Designing a minibinder for a Prochlorococcus purine phosphoribosyltransferase-related protein

The surface that this binder covers is mostly helical, with exposed aromatic and aliphatic side chains bordered by loops and charged groups. It belongs to a putative purine phosphoribosyltransferase-related protein from Prochlorococcus, and the sequence shown may be one domain of it. The binder is a 65-residue minibinder that meets it with three helices.

Target: MNKLSWIEFDECINSIHNQCKNKKFEGVYGFPRGGLCLAVALSHSLELPLLEEPKNNSLIIDDIYDTGYTLEKIKHIKGSETHVWVSKKKPTWWNSYRYIEDNEWIIFPWESVNAANKDRDLFYKSR

Starting binder: MTPEQRAAVEYIVEYILKRAGKARPGAKLSPEDLTEERADAAVEGFAEALREYPDEAEELIRSML

Structure prediction before any mutation:
Amino acid sequence: MNKLSWIEFDECINSIHNQCKNKKFEGVYGFPRGGLCLAVALSHSLELPLLEEPKNNSLIIDDIYDTGYTLEKIKHIKGSETHVWVSKKKPTWWNSYRYIEDNEWIIFPWESVNAANKDRDLFYKSR
Amino acid sequence: MTPEQRAAVEYIVEYILKRAGKARPGAKLSPEDLTEERADAAVEGFAEALREYPDEAEELIRSML
Repeated sequence: MNKLSWIEFDECINSIHNQCKNKKFEGVYGFPRGGLCLAVALSHSLELPLLEEPKNNSLIIDDIYDTGYTLEKIKHIKGSETHVWVSKKKPTWWNSYRYIEDNEWIIFPWESVNAANKDRDLFYKSR
Repeated sequence: MTPEQRAAVEYIVEYILKRAGKARPGAKLSPEDLTEERADAAVEGFAEALREYPDEAEELIRSML
């Protein structure tokens, strides 16, 4: 199991911020539940509204890209950019702060270690 | 959600906002009250609120922005 720290959260947020600060997004959308903490931070740092749904010209945020089930549905939104903290696949149309190829179990800083252990025992990992 | 879960959500959001570089106007906690140790202690309640009351927790989070 790999618990990501709040320090690494800062590094991820700063990286996405620096990539996006000179772009003209209309807002930030974070996929509930795992993308919400990142989106809150980016909405604040970029001074952009936190959107209730993905839309044209938005910054789209999630915690992890694994199967692509969620993010592939919004791939075609015009003018959007998609950023995740962790990608289990080599990034193509999305952006990732870290690429972790293996089956390592990831615990984000806002996640309960106890709940994550139960999810691992049920072979559940993704958000 | 319970008062304890609400407090945990509020704490985690304030903690995230502190780390994003600006205290928001009307913040109830000063920066020195927002520590990693306290954030780690609030995570259980935060995670419970999101799991058990996801719509209510998200509404609260958005209201703090």

Structures and binding outcomes alike are a model's predictions, not measurements. Each variant is made from, and compared with, the template, meaning the best design so far. Every change is in the binder.

1. Problem: What follows from changing Ile61 to Arg in helix 3? Solution: The model predicts a large loss. Ile61 rests against the target's Leu36, and with Arg there the binder can no longer be placed reliably. A long, charged side chain is probably a poor partner for this hydrophobic spot. The starting design remains the template.

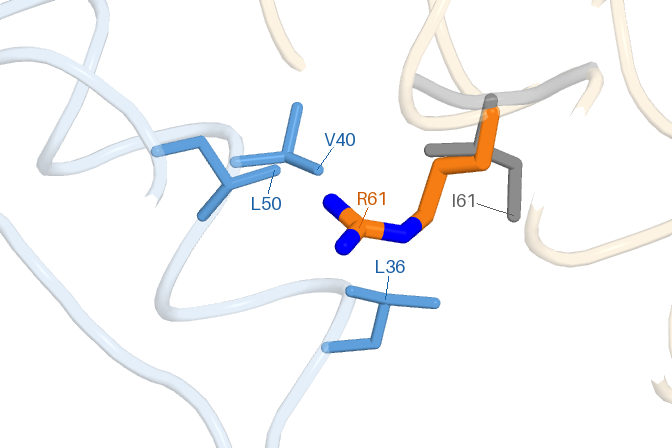
Ile61 to Arg, overlaid on the earlier design's pose near target Leu36, Val40 and Leu50, with the old side chain gray, the new one orange and target residues blue. Only one of the repeated predictions is pictured each time, with dashes for its possible hydrogen bonds; the description keeps to bonds found in a majority of the models.

2. Problem: How does the binder fare with Glu44 to Lys, Leu50 to Glu and Glu58 to Lys? Solution: It scores far below the template, and its position becomes uncertain. In helix 2 of the template, Glu44 hydrogen-bonds to target Ser112, and the backbone of Leu50 to target Arg33. Glu58, in helix 3, only grazes target Pro32 and Leu36. Two charges reverse and another appears, so no single change can be blamed.

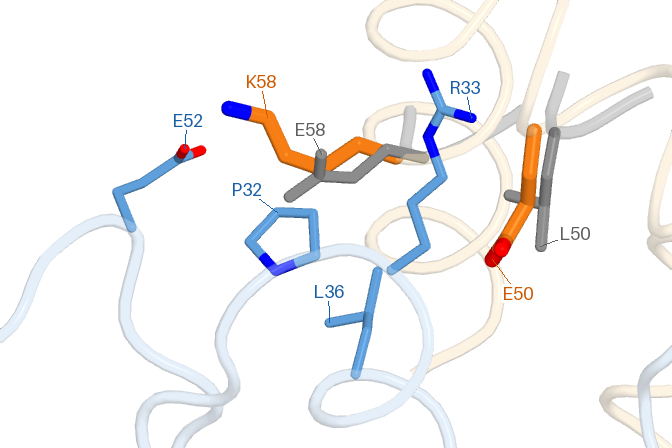
Leu50 to Glu and Glu58 to Lys, with target Pro32, Arg33, Leu36 and Glu52.

3. Problem: What do Arg19 to Met, Glu44 to Leu and Arg62 to Asn do together? Solution: This variant is much less likely to bind, by the model, which settles on no dependable arrangement. Arg19, in helix 1, lies against target Trp6, hydrogen-bonds to its backbone and forms a salt bridge with target Asp10. Arg62, in helix 3, hydrogen-bonds to the backbone of target Leu50 and Leu51. Met cannot make the salt bridge, Leu cannot keep Glu44's hydrogen bond, and Asn has less reach than Arg. Any of these could matter.

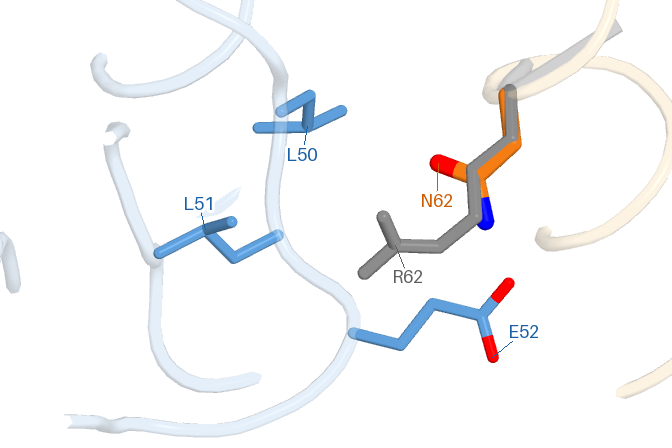
Arg62 to Asn, overlaid on the earlier design's pose beside target Leu50, Leu51 and Glu52.

4. Problem: Where do Lys22 to Leu and Glu44 to Asp leave the design? Solution: They bring a predicted loss. Position 22 is in the loop after helix 1. Leu keeps its backbone hydrogen bond to target His44 and leans against that residue, but gives up the salt bridge from Lys to target Glu47. Asp44 still hydrogen-bonds to target Ser112. The missing charge pair is a plausible cause, although this variant cannot separate the changes.

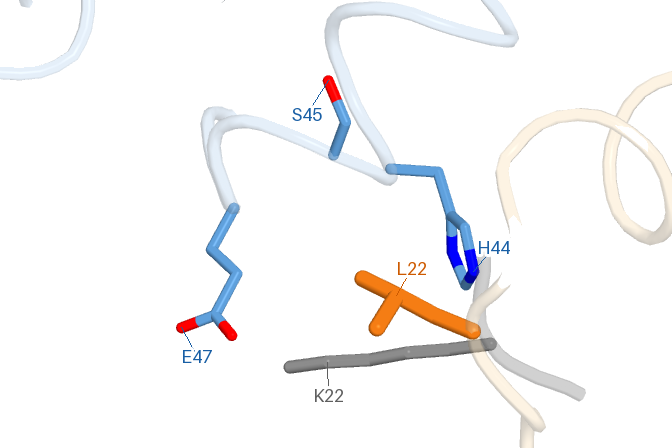
Lys22 to Leu, with target His44, Ser45 and Glu47.

5. Problem: What is the effect of Leu17 to Gln, Ala20 to Tyr and Ala39 to Met? Solution: The predicted loss is large, and the model is unsure where the binder sits. In helix 1 of the template, Leu17 touches target His44, and Ala20 fits against target Ala41 and His44. Ala39, in helix 2, brushes target Trp6. Larger side chains in place of the alanines may hold the helices off the surface, but the three effects are entangled.

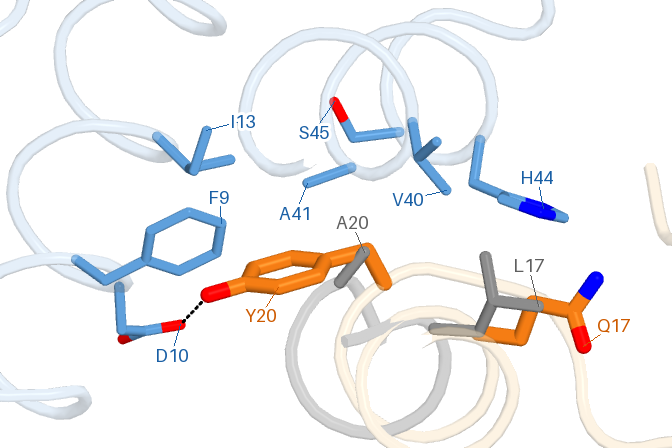
Ala20 to Tyr and Leu17 to Gln, with target residues including Val40, Ala41 and His44.

6. Problem: How does Ile16 to Met, in helix 1, compare with the template? Solution: It scores below it. Ile16 nestles among the target's Trp6, Phe9, Cys37 and Ala41. Met keeps the first three and reaches target Trp110, but loses Ala41. Both side chains are hydrophobic, so shape is the likely difference: stiff, branched Ile may fill this site better than flexible Met.

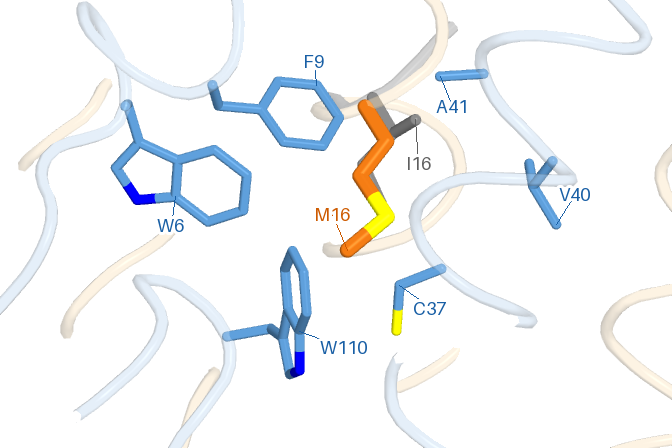
Ile16 to Met, among target Trp6, Phe9, Cys37, Val40, Ala41 and Trp110.

7. Problem: What happens with Lys22 to Tyr? Solution: By the model, the variant is less likely to bind. Tyr lies against target His44, but both the backbone hydrogen bond to that residue and the salt bridge to target Glu47 disappear. An aromatic contact apparently does not repay the polar ones at this loop position.

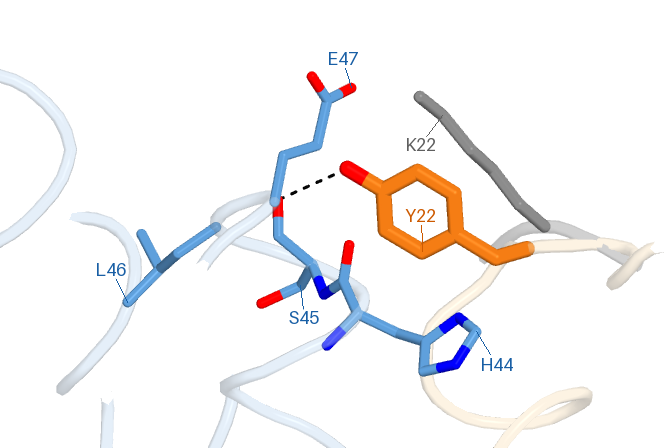
Lys22 to Tyr, near target His44, Ser45, Leu46 and Glu47.

8. Problem: What comes of Glu36 to Ala, in helix 2? Solution: A large predicted loss results. Glu36 lies against the target's Trp6, whereas Ala hardly reaches it. The carbon stem of a charged residue can cover an aromatic ring, and that may be its role here, though one weakened contact does not fully explain so large a drop.

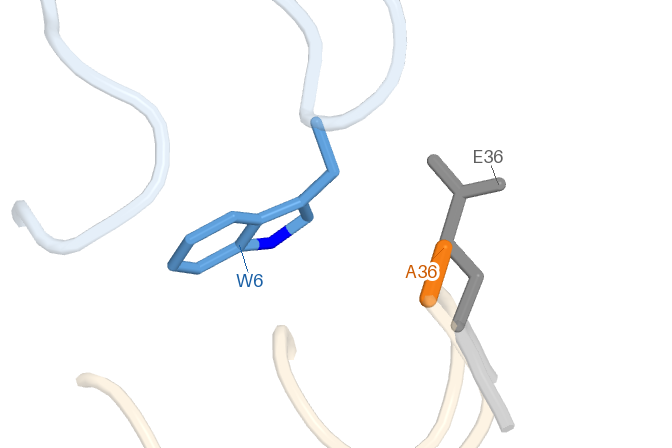
Glu36 to Ala, beside target Trp6.

9. Problem: How does Lys22 to Leu fare by itself? Solution: It scores far below the template. As in variant 4, Leu touches target His44 and keeps the backbone hydrogen bond, but the salt bridge to target Glu47 is gone. Binder Arg62 also loses its hydrogen bond to the backbone of target Leu50. Leu and Tyr both remove the positive charge and both score lower, which suggests that the charge matters. The contacts do not clearly explain why the loss is milder alongside Asp44.

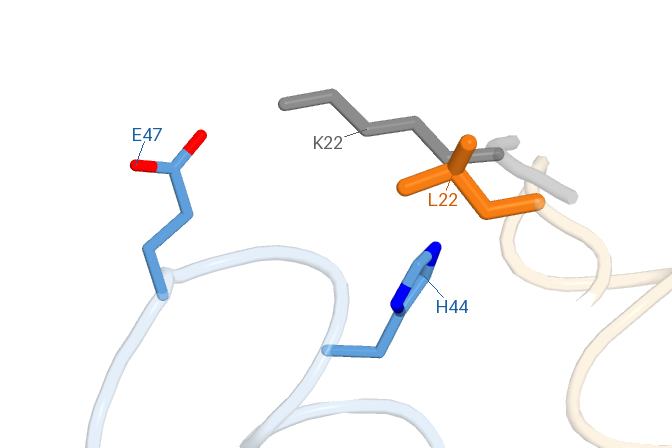
Lys22 to Leu, with target His44 and Glu47.

10. Problem: What do Tyr15 to Arg, Ala39 to Ser and Ala47 to Met produce? Solution: The variant is far less likely to bind, by the model, and no trustworthy complex emerges. In the template, Tyr15 of helix 1 rests on target Trp6. Ala39 skims the same residue, and Ala47, in helix 2, skims target Trp110 and Ser112. Losing the aromatic pairing may hurt, as may the bulk of Met, but neither is tested alone.

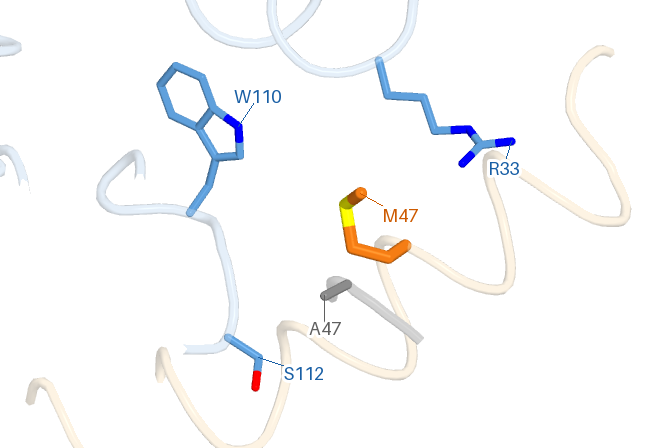
Ala47 to Met, near target Arg33, Trp110 and Ser112.

11. Problem: What is the result of Tyr15 to Lys, Leu50 to Phe and Arg62 to Leu? Solution: The model gives a large predicted loss and cannot seat the binder with confidence. Lys removes the ring beside target Trp6, Phe adds bulk near target Arg33, and Leu62 has no side-chain donor for the backbone of target Leu50 and Leu51. Their shares in the loss are unknown.

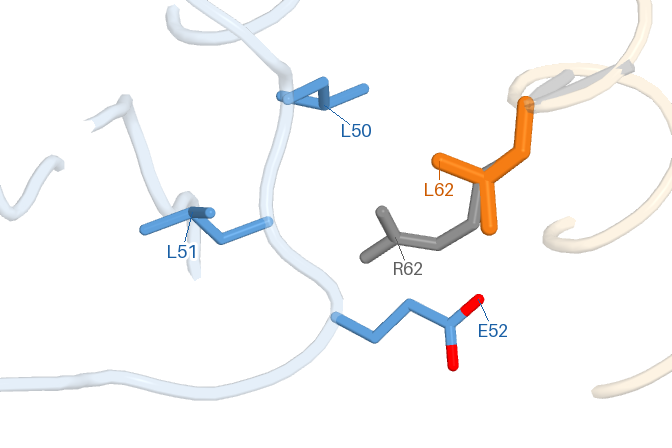
Arg62 to Leu, with target Leu50, Leu51 and Glu52.

12. Problem: And what of Arg62 to Leu alone? Solution: It too scores far below the template, with the binder's placement unresolved. Arg62 stretches along target Leu50 and Glu52 while hydrogen-bonding to the target backbone. Leu offers a hydrophobic surface without the reach, charge or donors, so the site probably needs some of these. This change alone could account for the loss in variant 11.

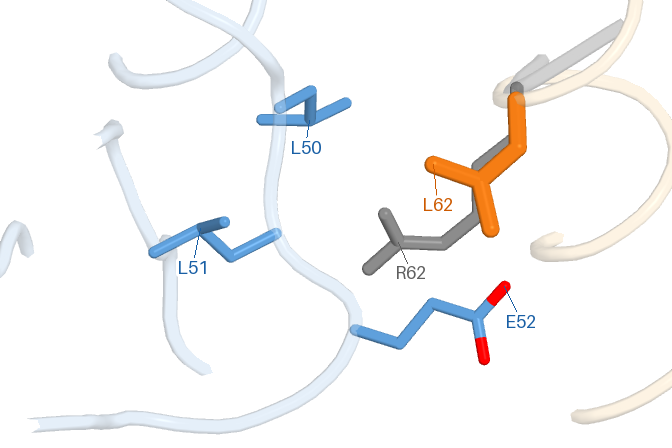
Arg62 to Leu as a single change, beside target Leu50, Leu51 and Glu52.

13. Problem: What follows from Asp33 to Glu and Glu59 to Arg? Solution: The pair gives a predicted gain. Neither loop position 33 nor position 59 in helix 3 makes a lasting contact with the target, before or after, so contacts do not explain it. An effect on the binder's own fold or overall charge is possible. This variant becomes the template.

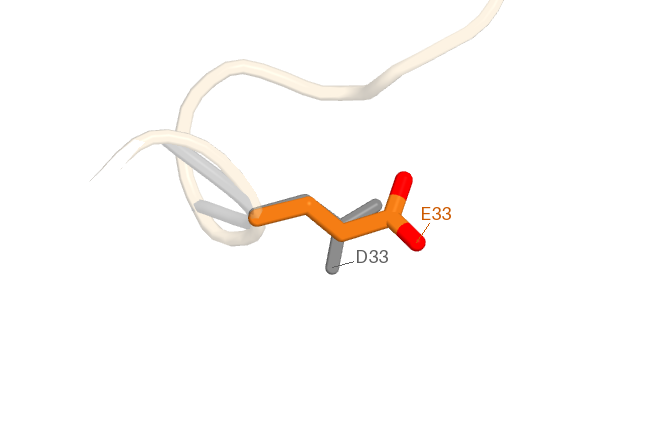
Asp33 to Glu, with no target residue near enough to be drawn.

14. Problem: How do Val43 to Ala, Glu58 to Leu and Met64 to Leu affect the design? Solution: It scores far below the template. Val43, in helix 2, sits against target Trp110 and Glu111, while Ala touches Glu111 and Ser112 but misses Trp110. Position 58 meets target Leu36 either way, and position 64 has no stable contact. Hydrogen bonds from binder Lys22, Asp40 and Glu44 also vanish, despite a new salt bridge from Asp40 to target Lys3. The smaller Ala may let helix 2 shift, but its effect is not isolated.

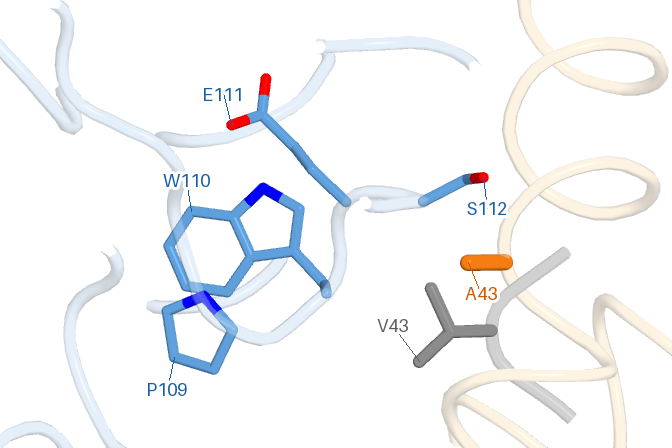
Val43 to Ala, with target Pro109, Trp110, Glu111 and Ser112.

15. Problem: What happens with Val13 to Ile, Ala47 to Asn and Arg51 to Tyr? Solution: The variant is more likely to bind, by the model. Ile13, in helix 1, reaches target Val40, where Val had no lasting contact. Asn47 turns a glancing touch into a hydrogen bond to the backbone of target Trp110, and also meets Glu111. Position 51, in helix 2, trades a faint contact with target Ala115 for one with Arg33. Any of the three may contribute, and the gain comes even though binder Glu44 loses its bond to target Ser112. All three pass into the template.

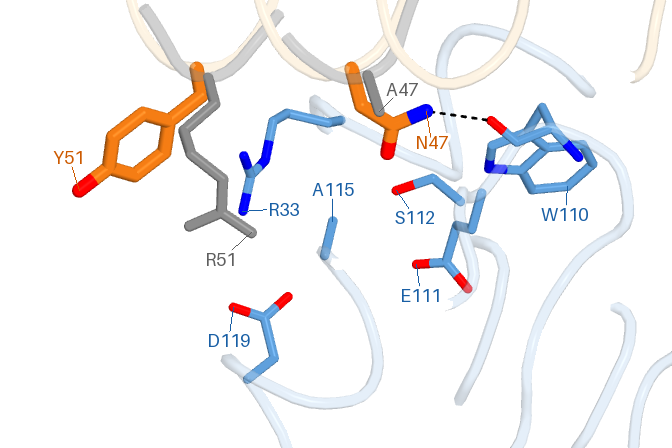
Ala47 to Asn and Arg51 to Tyr, with target residues including Arg33, Trp110, Glu111 and Ala115.

16. Problem: Where do Val43 to Ala, Tyr51 to Arg and Met64 to Leu lead? Solution: They lead to a predicted loss. Ala43 again lets go of target Trp110. Arg51 puts a positive charge near the target's Arg33 and Lys118, where neutral Tyr faces no such repulsion. Leu64 remains out of steady contact. Lost packing and like charges are both reasonable explanations, and the template stays as it is.

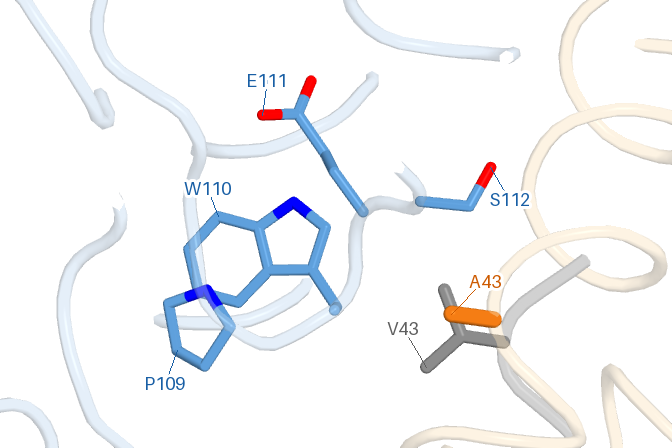
Val43 to Ala, beside target Pro109, Trp110, Glu111 and Ser112.

17. Problem: What does Leu17 to Ala do? Solution: It scores above the template. Leu17 touches target Val40 and His44, and Ala keeps only His44. Binder Lys22 and Leu65 now lie against His44 too, and Lys22 forms its salt bridge with target Glu47 while giving up its backbone hydrogen bond. The smaller side chain may let its neighbours settle closer. The change is kept.

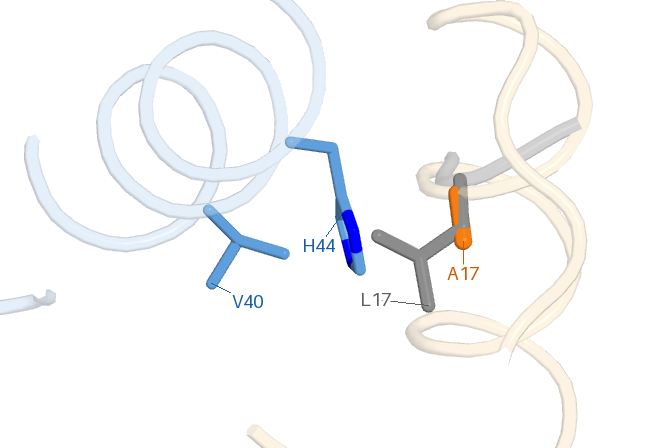
Leu17 to Ala, with target Val40 and His44.

Variant 17 is the best design overall and scores far above the start, with a confidently predicted interface. It carries Val13 to Ile, Leu17 to Ala, Asp33 to Glu, Ala47 to Asn, Arg51 to Tyr and Glu59 to Arg.

Final binder: MTPEQRAAVEYIIEYIAKRAGKARPGAKLSPEELTEERADAAVEGFNEALYEYPDEAERLIRSML

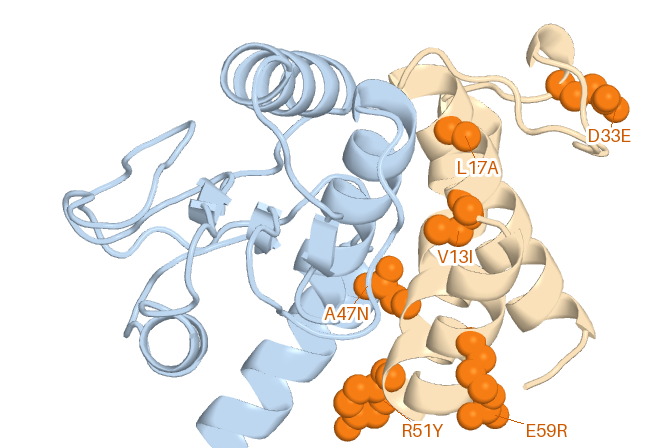
The whole final complex, with the target pale blue, the binder pale orange and the side chains that differ from the start as orange spheres.

The predictions favor a binder with a well-fitted hydrophobic centre and polar contacts around it. Single changes support branched Ile16 among target Trp6, Phe9 and Cys37, hydrophobic Ile61 on target Leu36, and small Ala17 by target His44. They also support Glu36 against target Trp6, positive Lys22 near target Glu47, and long, hydrogen-bonding Arg62 at the backbone of target Leu51.

Evidence from combined changes is weaker. It favors Tyr15 and Arg19 by target Trp6 and Asp10, small Ala20 by target Ala41, Ile13 on target Val40, Val43 and Asn47 at target Trp110, and a neutral residue at binder position 51. The predictions argue against putting Arg on the Leu36 patch, replacing binder Lys22 or Arg62 with hydrophobic residues, trimming binder Glu36 or perhaps Val43 to Ala, and possibly placing positive charge beside target Arg33 and Lys118.